Designing a minibinder for the small peptidoglycan-associated lipoprotein of Peribacillus

How do you hold on to a surface where greasy side chains sit among charged ones? Covering a leucine or a tyrosine is generally favorable, but taking water away from a neighboring carboxylate has a cost. That is the problem posed by this largely helical, acid-rich site on our target, the small peptidoglycan-associated lipoprotein from Peribacillus.

Here is the target sequence: MKQKTFLYSILAFFSLMLTSCSSLHLDEASILDKYKNKLIFFSNESNYMNEIEYYDALLELDDEYPSDIPDLKTLTAADNNHDFESFHIKKTPAIYITSEKGVIGQISGSSVSKRDIKKTITKALESKH

And here is the starting design, an 80-residue minibinder: MDLEDFEALASFTSERADDGGDILIIRYLYRRDGRYYLQIVRIDEDGDVDEDPPEEISEREARLLPRAFIAQQEARRAAQ

Here is the predicted structure of the unmutated complex.
Amino acid sequence: MKQKTFLYSILAFFSLMLTSCSSLHLDEASILDKYKNKLIFFSNESNYMNEIEYYDALLELDDEYPSDIPDLKTLTAADNNHDFESFHIKKTPAIYITSEKGVIGQISGSSVSKRDIKKTITKALESKH
Amino acid sequence: MDLEDFEALASFTSERADDGGDILIIRYLYRRDGRYYLQIVRIDEDGDVDEDPPEEISEREARLLPRAFIAQQEARRAAQ
Repeated sequence: MKQKTFLYSILAFFSLMLTSCSSLHLDEASILDKYKNKLIFFSNESNYMNEIEYYDALLELDDEYPSDIPDLKTLTAADNNHDFESFHIKKTPAIYITSEKGVIGQISGSSVSKRDIKKTITKALESKH
Repeated sequence: MDLEDFEALASFTSERADDGGDILIIRYLYRRDGRYYLQIVRIDEDGDVDEDPPEEISEREARLLPRAFIAQQEARRAAQ
């Protein structure tokens, strides 16, 4: 841990002096690459009741399109704070749809309907073709 | 049925109106050999138990169903 912190400091300092490259940027890109071609669900586990529309939407899509829905990754602020910051997550619950190129759809907030969540996901997935 | 080989992950109980004959529905989530299974058990008003065999579900369903069931239980408690 100490060695990685020291390395990041050196790379950031070096980038400012010689290039515009930053070690913090590299870490963010690495996390994003890890989550390509996913449905990423940002959850607040302390308030499951506010997420009912999202669970229902995802379960219905899984039933309707069992082979077409990307792998689901569920992330929480408690366990995945770095990812919340990397994706700039301001509201939970949230779903992000990713491709090889980046985020191709998103919806967030506790007041969104199951219909709009399904529509956002299917529209994003249709755009990948 | 070889339920002794299944790892029990969770169980969820819900109530139904008697117009269908069942008063409790219990959903058991199991894992065996990296695969996930859901078993539905129904109990009628006379106390008779009807156990469906475990059926394989996707990993996506296995990850989502616990959250959905907890959320529904919390919503019911808040409405009472």

All the structures are predictions, and every binding outcome is computed from them rather than measured. Each variant is compared with the parent sequence, meaning the best design so far.

We begin with R60D and E61L, in the binder's helix. The starting design cannot be placed reliably on the target, so the old residues have no contacts to describe. Carrying these replacements, the binder is predicted to bind better, and it becomes the parent sequence. D60 forms a salt bridge with target K73 and touches T74, while L61 rests against target D62 and L72. An acid probably suits that lysine better than an arginine does, though either replacement could account for the gain.

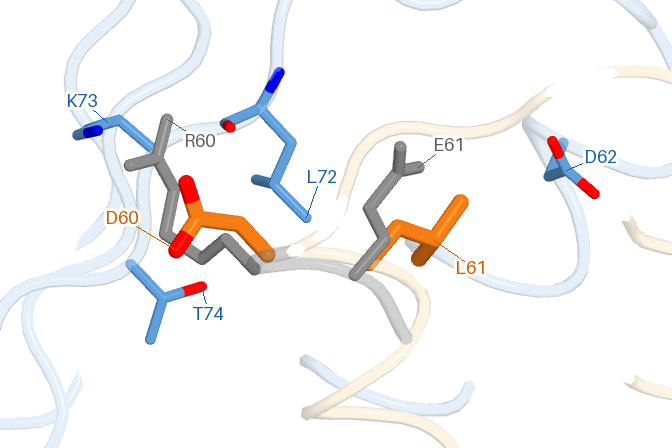
R60D and E61L near target D62, L72, K73 and T74, with the old binder laid onto the new pose, old side chains gray, new ones orange and target residues blue. Here and below, any dashes link polar atoms that lie close in one sampled model; the description keeps to bonds found in a majority of the models.

Next come R42Y and F69L. R42, on the binder's third strand, pairs with target D63, while F69 in the helix has no consistent partner. The model's output is impaired binding. The variant has no dependable placement, perhaps because tyrosine cannot supply the salt bridge.

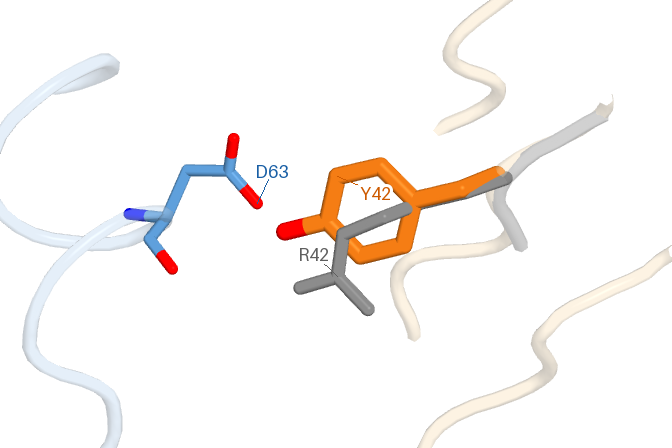
R42Y beside target D63, with the variant laid onto the parent's pose.

Now take R67L and A71K in the helix. R67 forms a salt bridge with target E45, hydrogen-bonds to S43 and Y55, and touches Y48. A71 nestles among target Y48, I52 and Y55. Basically, this pair pushes predicted binding sharply downward. No convincing complex emerges. Leucine cannot make arginine's polar bonds, and lysine may be too long for alanine's space.

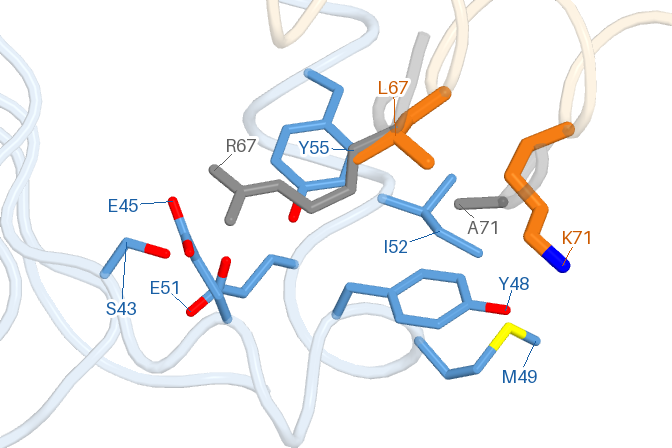
R67L and A71K among target S43, E45, Y48, I52 and Y55.

E55N and L64R alter a loop glutamate that hydrogen-bonds to target S67 and a helix leucine lying against target F41 and Y55. With both, the binder is expected to bind far less well than the parent sequence. Its position becomes uncertain. Burying a charge against aromatic rings is a plausible cause, although the loop replacement may contribute.

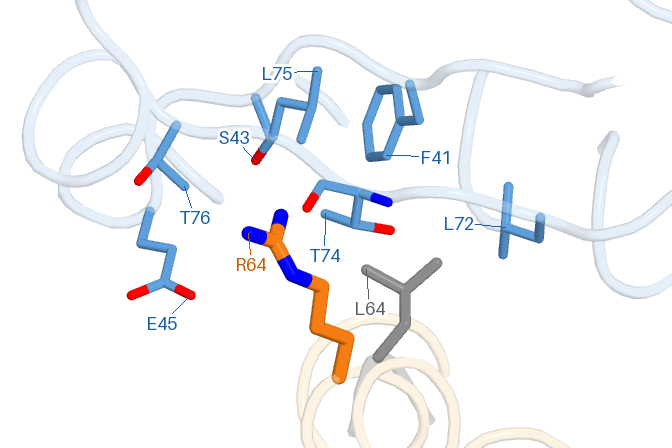
L64R overlaid on the parent's pose, near target F41, L72 and T74.

Consider R27M with R42K. From the second strand, R27 hydrogen-bonds to the backbone of target L59, and R42 has its salt bridge to target D63. The model returns greatly impaired binding, with no trustworthy arrangement of the chains. Methionine cannot donate that hydrogen bond, and lysine, though still positive, may lack arginine's reach.

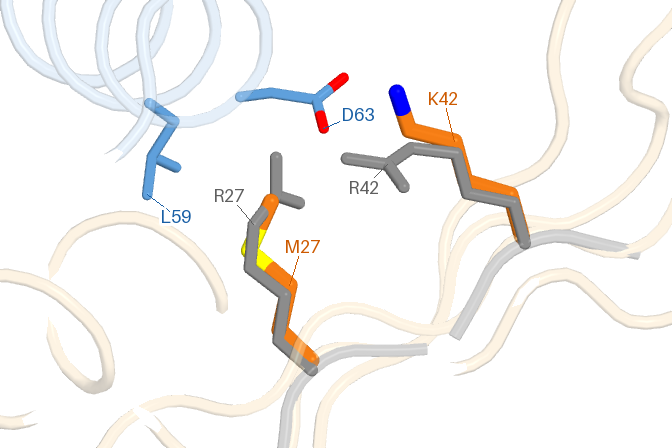
R27M and R42K near target L59 and D63, superimposed on the parent's pose.

R27Y and D60N change that same partner of target L59, along with the aspartate paired with target K73. In essence, they move predicted binding downward. The binder finds no settled position, possibly because both of these interface residues lose their charge.

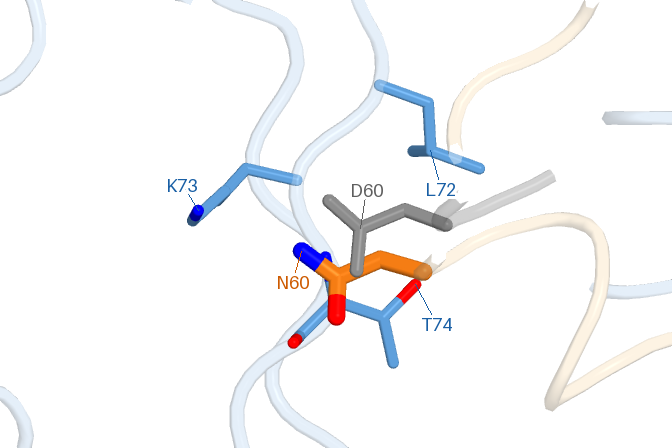
D60N with target L72, K73 and T74.

D60Q and E74K replace two acids in the helix. D60 sits by target K73 and T74, while E74 hydrogen-bonds to target Y48 and touches M49. Carrying the pair, the binder is much impaired in modelled binding. It cannot be placed with confidence, which may mean that one or both acids help anchor the helix.

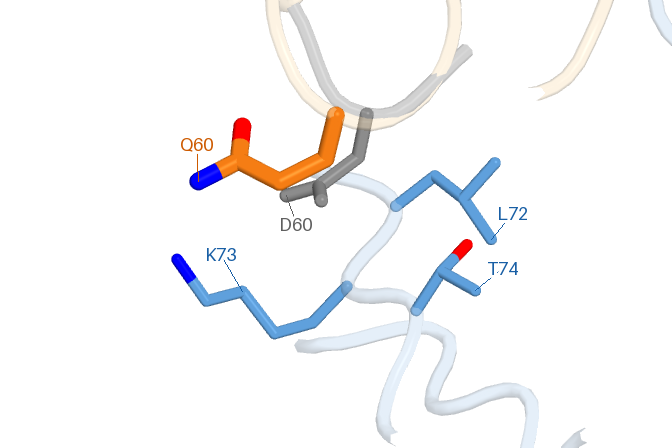
D60Q laid onto the parent's pose, beside target L72, K73 and T74.

Then we have R27V and A68V. R27 reaches the backbone of target L59, and A68 lies against target Y55. The prediction is much weaker binding, without a reliable complex. Valine cannot make the arginine's hydrogen bond, and at position 68 its branched side chain may crowd the tyrosine or strain the helix.

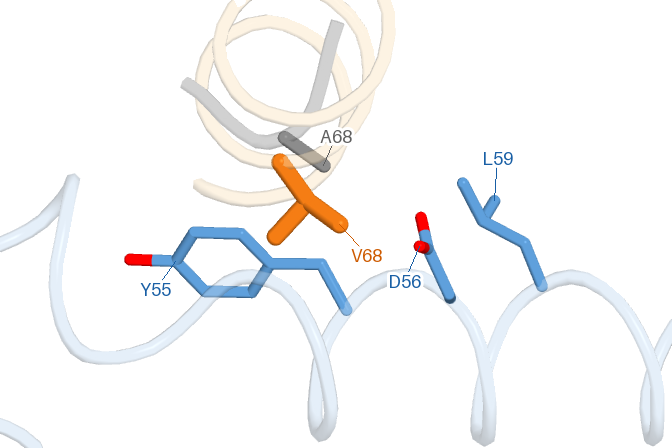
A68V overlaid on the parent's pose, near target Y55, D56 and L59.

R27V also appears with E74K, changing the residues that hydrogen-bond to target L59 and Y48. Put simply, this pushes computed binding down. Placement is again uncertain. Losing those bonds could explain it, but neither replacement is tested alone.

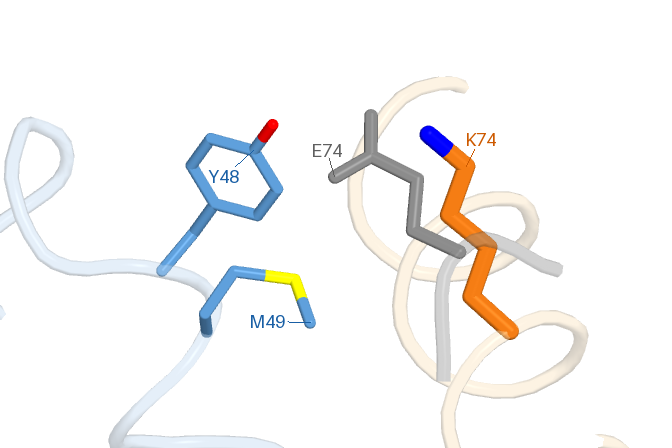
E74K beside target Y48 and M49, shown in the parent's pose.

D60R and L64V alter the partner of target K73 and the leucine against target F41 and Y55. With these, the binder is predicted to fall far below the parent sequence. There is no clear docking arrangement. Arginine may repel the lysine, and valine may be too short to fill the hydrophobic patch.

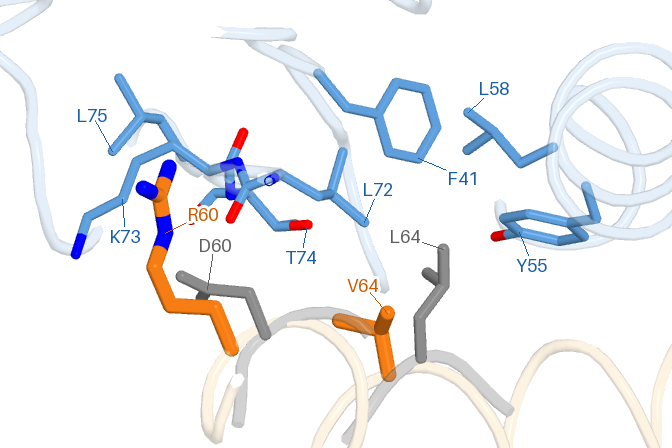
D60R and L64V superimposed on the parent's pose, near target F41, Y55, L58 and K73.

L38Q replaces a third-strand leucine that only grazes target D62. The model's output is greatly improved binding, and Q38 joins the parent sequence. The glutamine itself just brushes target L59. Elsewhere, binder F12 settles against target I52, D56 and L59, while binder R16, D60 and L61 lose contacts with target D63, T74 and L72, respectively. A polar residue may be more comfortable beside this acidic surface, but its own contacts do not explain so large a gain.

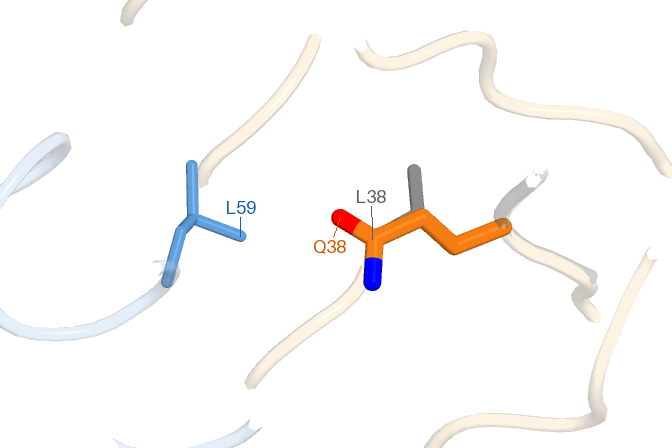
L38Q near target L59, with the old binder laid onto the new pose.

S14Y and R16Y take us to the first strand. S14 hydrogen-bonds to target D56, and R16 now touches target E60 and pairs with E64. Basically, the two tyrosines drive predicted binding steeply downward. Neither makes a lasting contact, and binder F12 loses its hold, despite some new contacts along the binder's helix. Bulky neutral rings probably suit this row of acids poorly.

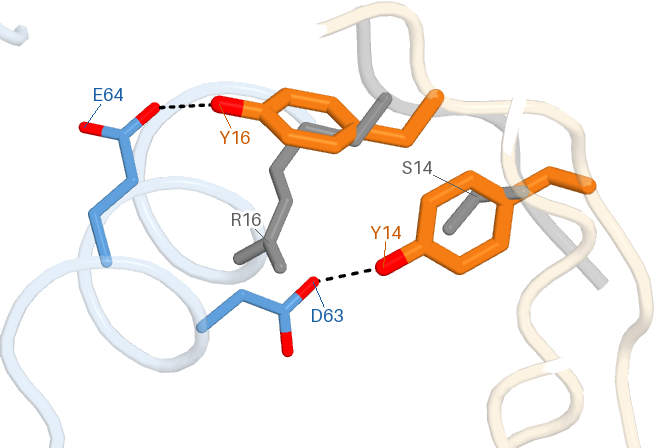
S14Y and R16Y with target D63 and E64, the old binder laid onto the new pose.

F12M and A71R change the ring resting on target I52, D56 and L59, and the alanine beside target Y48 and I52. Carrying both, the binder is expected to bind much more weakly. The model cannot settle on a complex. As with lysine earlier, a long side chain may not fit at position 71, though losing the ring could also matter.

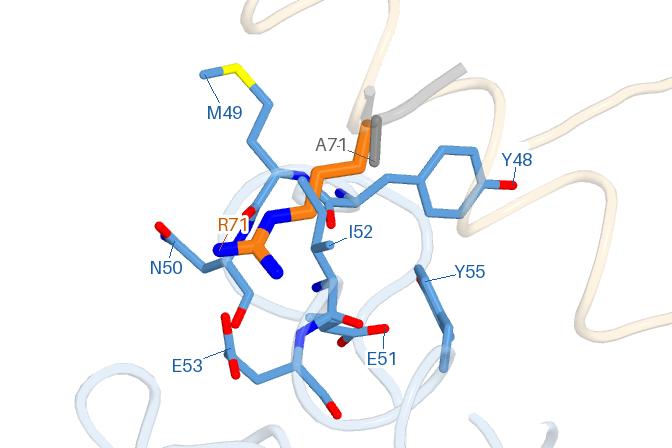
A71R overlaid on the parent's pose, among target Y48, I52 and Y55.

F12H and L64I change that same ring and the leucine now touching target F41, Y55, L58 and L72. The model reports improved binding, and both enter the parent sequence. H12 hydrogen-bonds to target D56 and stays against L59, while I64 keeps target F41, Y55 and L58 and trades L72 for L59. Binder R16 regains its salt bridge with target D63, although binder S14 and E15 lose hydrogen bonds to target D56 and K114. Histidine plausibly offers a ring that can also satisfy an acid, but we cannot divide the credit between the two replacements.

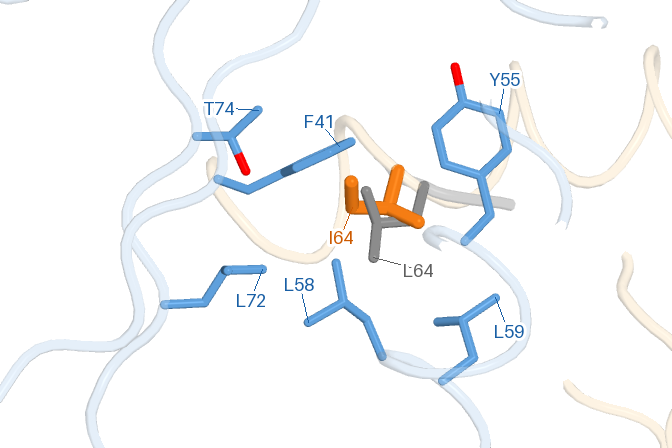
L64I among target F41, Y55, L58, L59 and L72.

With A71Y and E74R, we replace the alanine against target I52 and the glutamate bonded to target Y48. In short, predicted binding drops a long way. No dependable placement remains. Crowding at position 71 and charge reversal at 74 are both reasonable suspects.

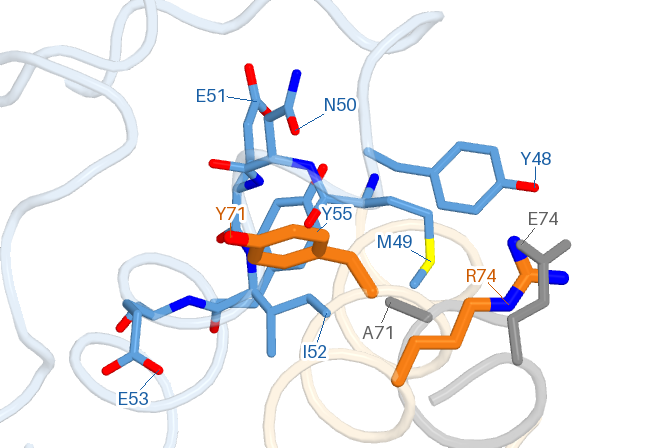
A71Y and E74R laid onto the parent's pose, near target Y48, M49, I52 and Y55.

D60N now comes alone. In this parent sequence, D60 lies against target L72 and K73 and makes hydrogen bonds with T74 that involve the backbone of each. Carrying the amide, the binder is greatly impaired in computed binding. N60 only skims target L72 and T74, and binder L61 loses target L72. Because the two side chains are so similar in size, the carboxylate's charge or its ability to accept hydrogen bonds is probably what matters.

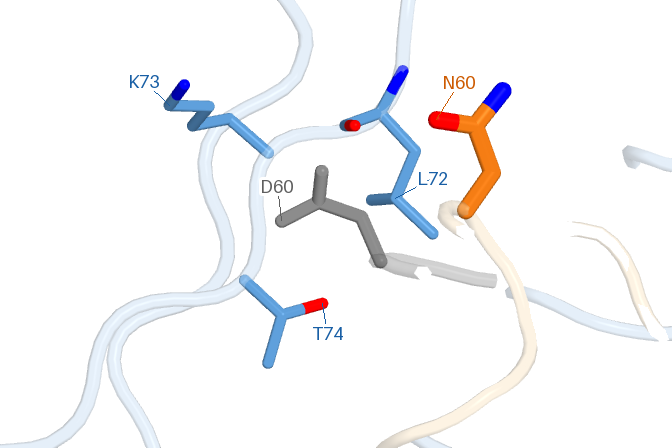
D60N beside target L72, K73 and T74.

L65A shortens a helix leucine that rests on target L59. The model's output is much poorer binding. Alanine makes no steady contact, and binder I64 loses target L59 as well. The leucine likely helps cover that hydrophobic residue and keeps its own neighbor in place.

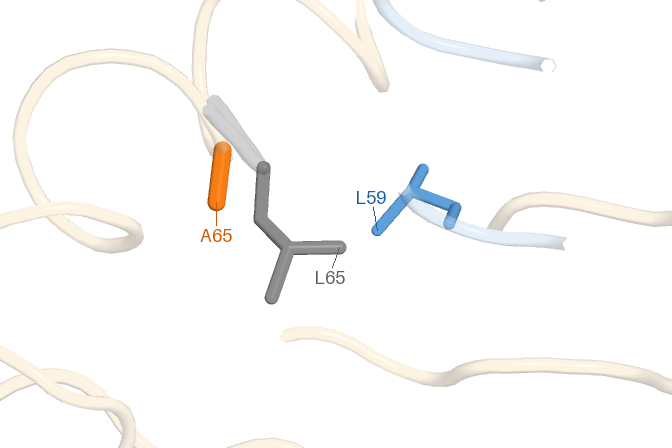
L65A with target L59.

I64M replaces the isoleucine set among target F41, Y55, L58 and L59. Basically, it pushes predicted binding far downward. Methionine keeps all those partners and adds target L72, so its own contacts do not explain the fall. Elsewhere, binder Q38 loses a hydrogen bond that it makes to target D62 in the parent sequence, and binder H12 and L61 lose their packing against target D56 and L72. Perhaps the longer, more flexible chain shifts how the binder sits.

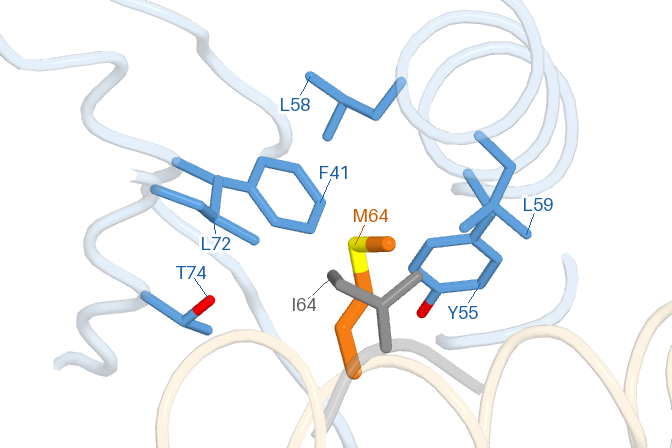
I64M among target F41, Y55, L58, L59 and L72.

The best design overall carries F12H, L38Q, R60D, E61L and L64I. Its interface is confidently modelled, and it is predicted to bind far better than the start.

Here is its sequence: MDLEDFEALASHTSERADDGGDILIIRYLYRRDGRYYQQIVRIDEDGDVDEDPPEEISEDLARILPRAFIAQQEARRAAQ

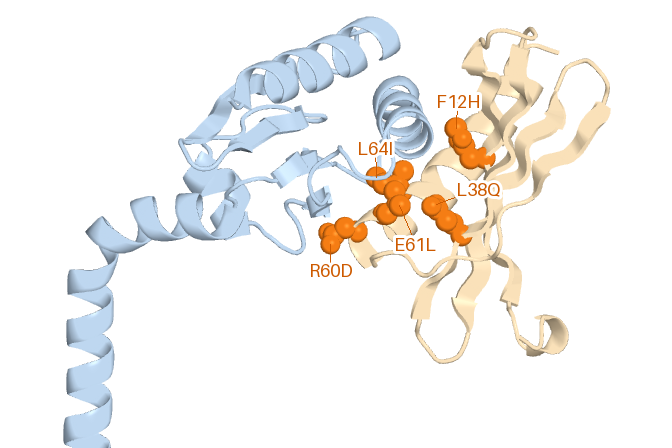
The whole final complex, with the target pale blue, the binder pale orange and side chains that differ from the start as orange spheres.

So what does this target want? At the center, the predictions favor a binder helix with aliphatic side chains: I64 against target F41, Y55, L58 and L59, flanked by L61 on target L72 and L65 on target L59. Small alanines at 68 and 71 lie against target Y55 and I52. Around them sit polar anchors, with binder D60 at target K73 and T74, binder R63 and R67 at target E45, and binder E74 at target Y48.

From the binder's strands, the predictions favor hydrogen-bond donors and positive charges facing the target's acids: H12 toward D56, R27 and Q38 toward D62, and R16 and R42 toward D63.

The clearest predicted preferences come from single replacements in the binder: glutamine over leucine at 38, aspartate over asparagine at 60, isoleucine over methionine at 64, and leucine over alanine at 65. More tentatively, since these replacements come in pairs, the predictions argue against bulk at 68 or 71, positive charge at 60, 64 or 74, and giving up the arginines at 16, 27, 42 and 67.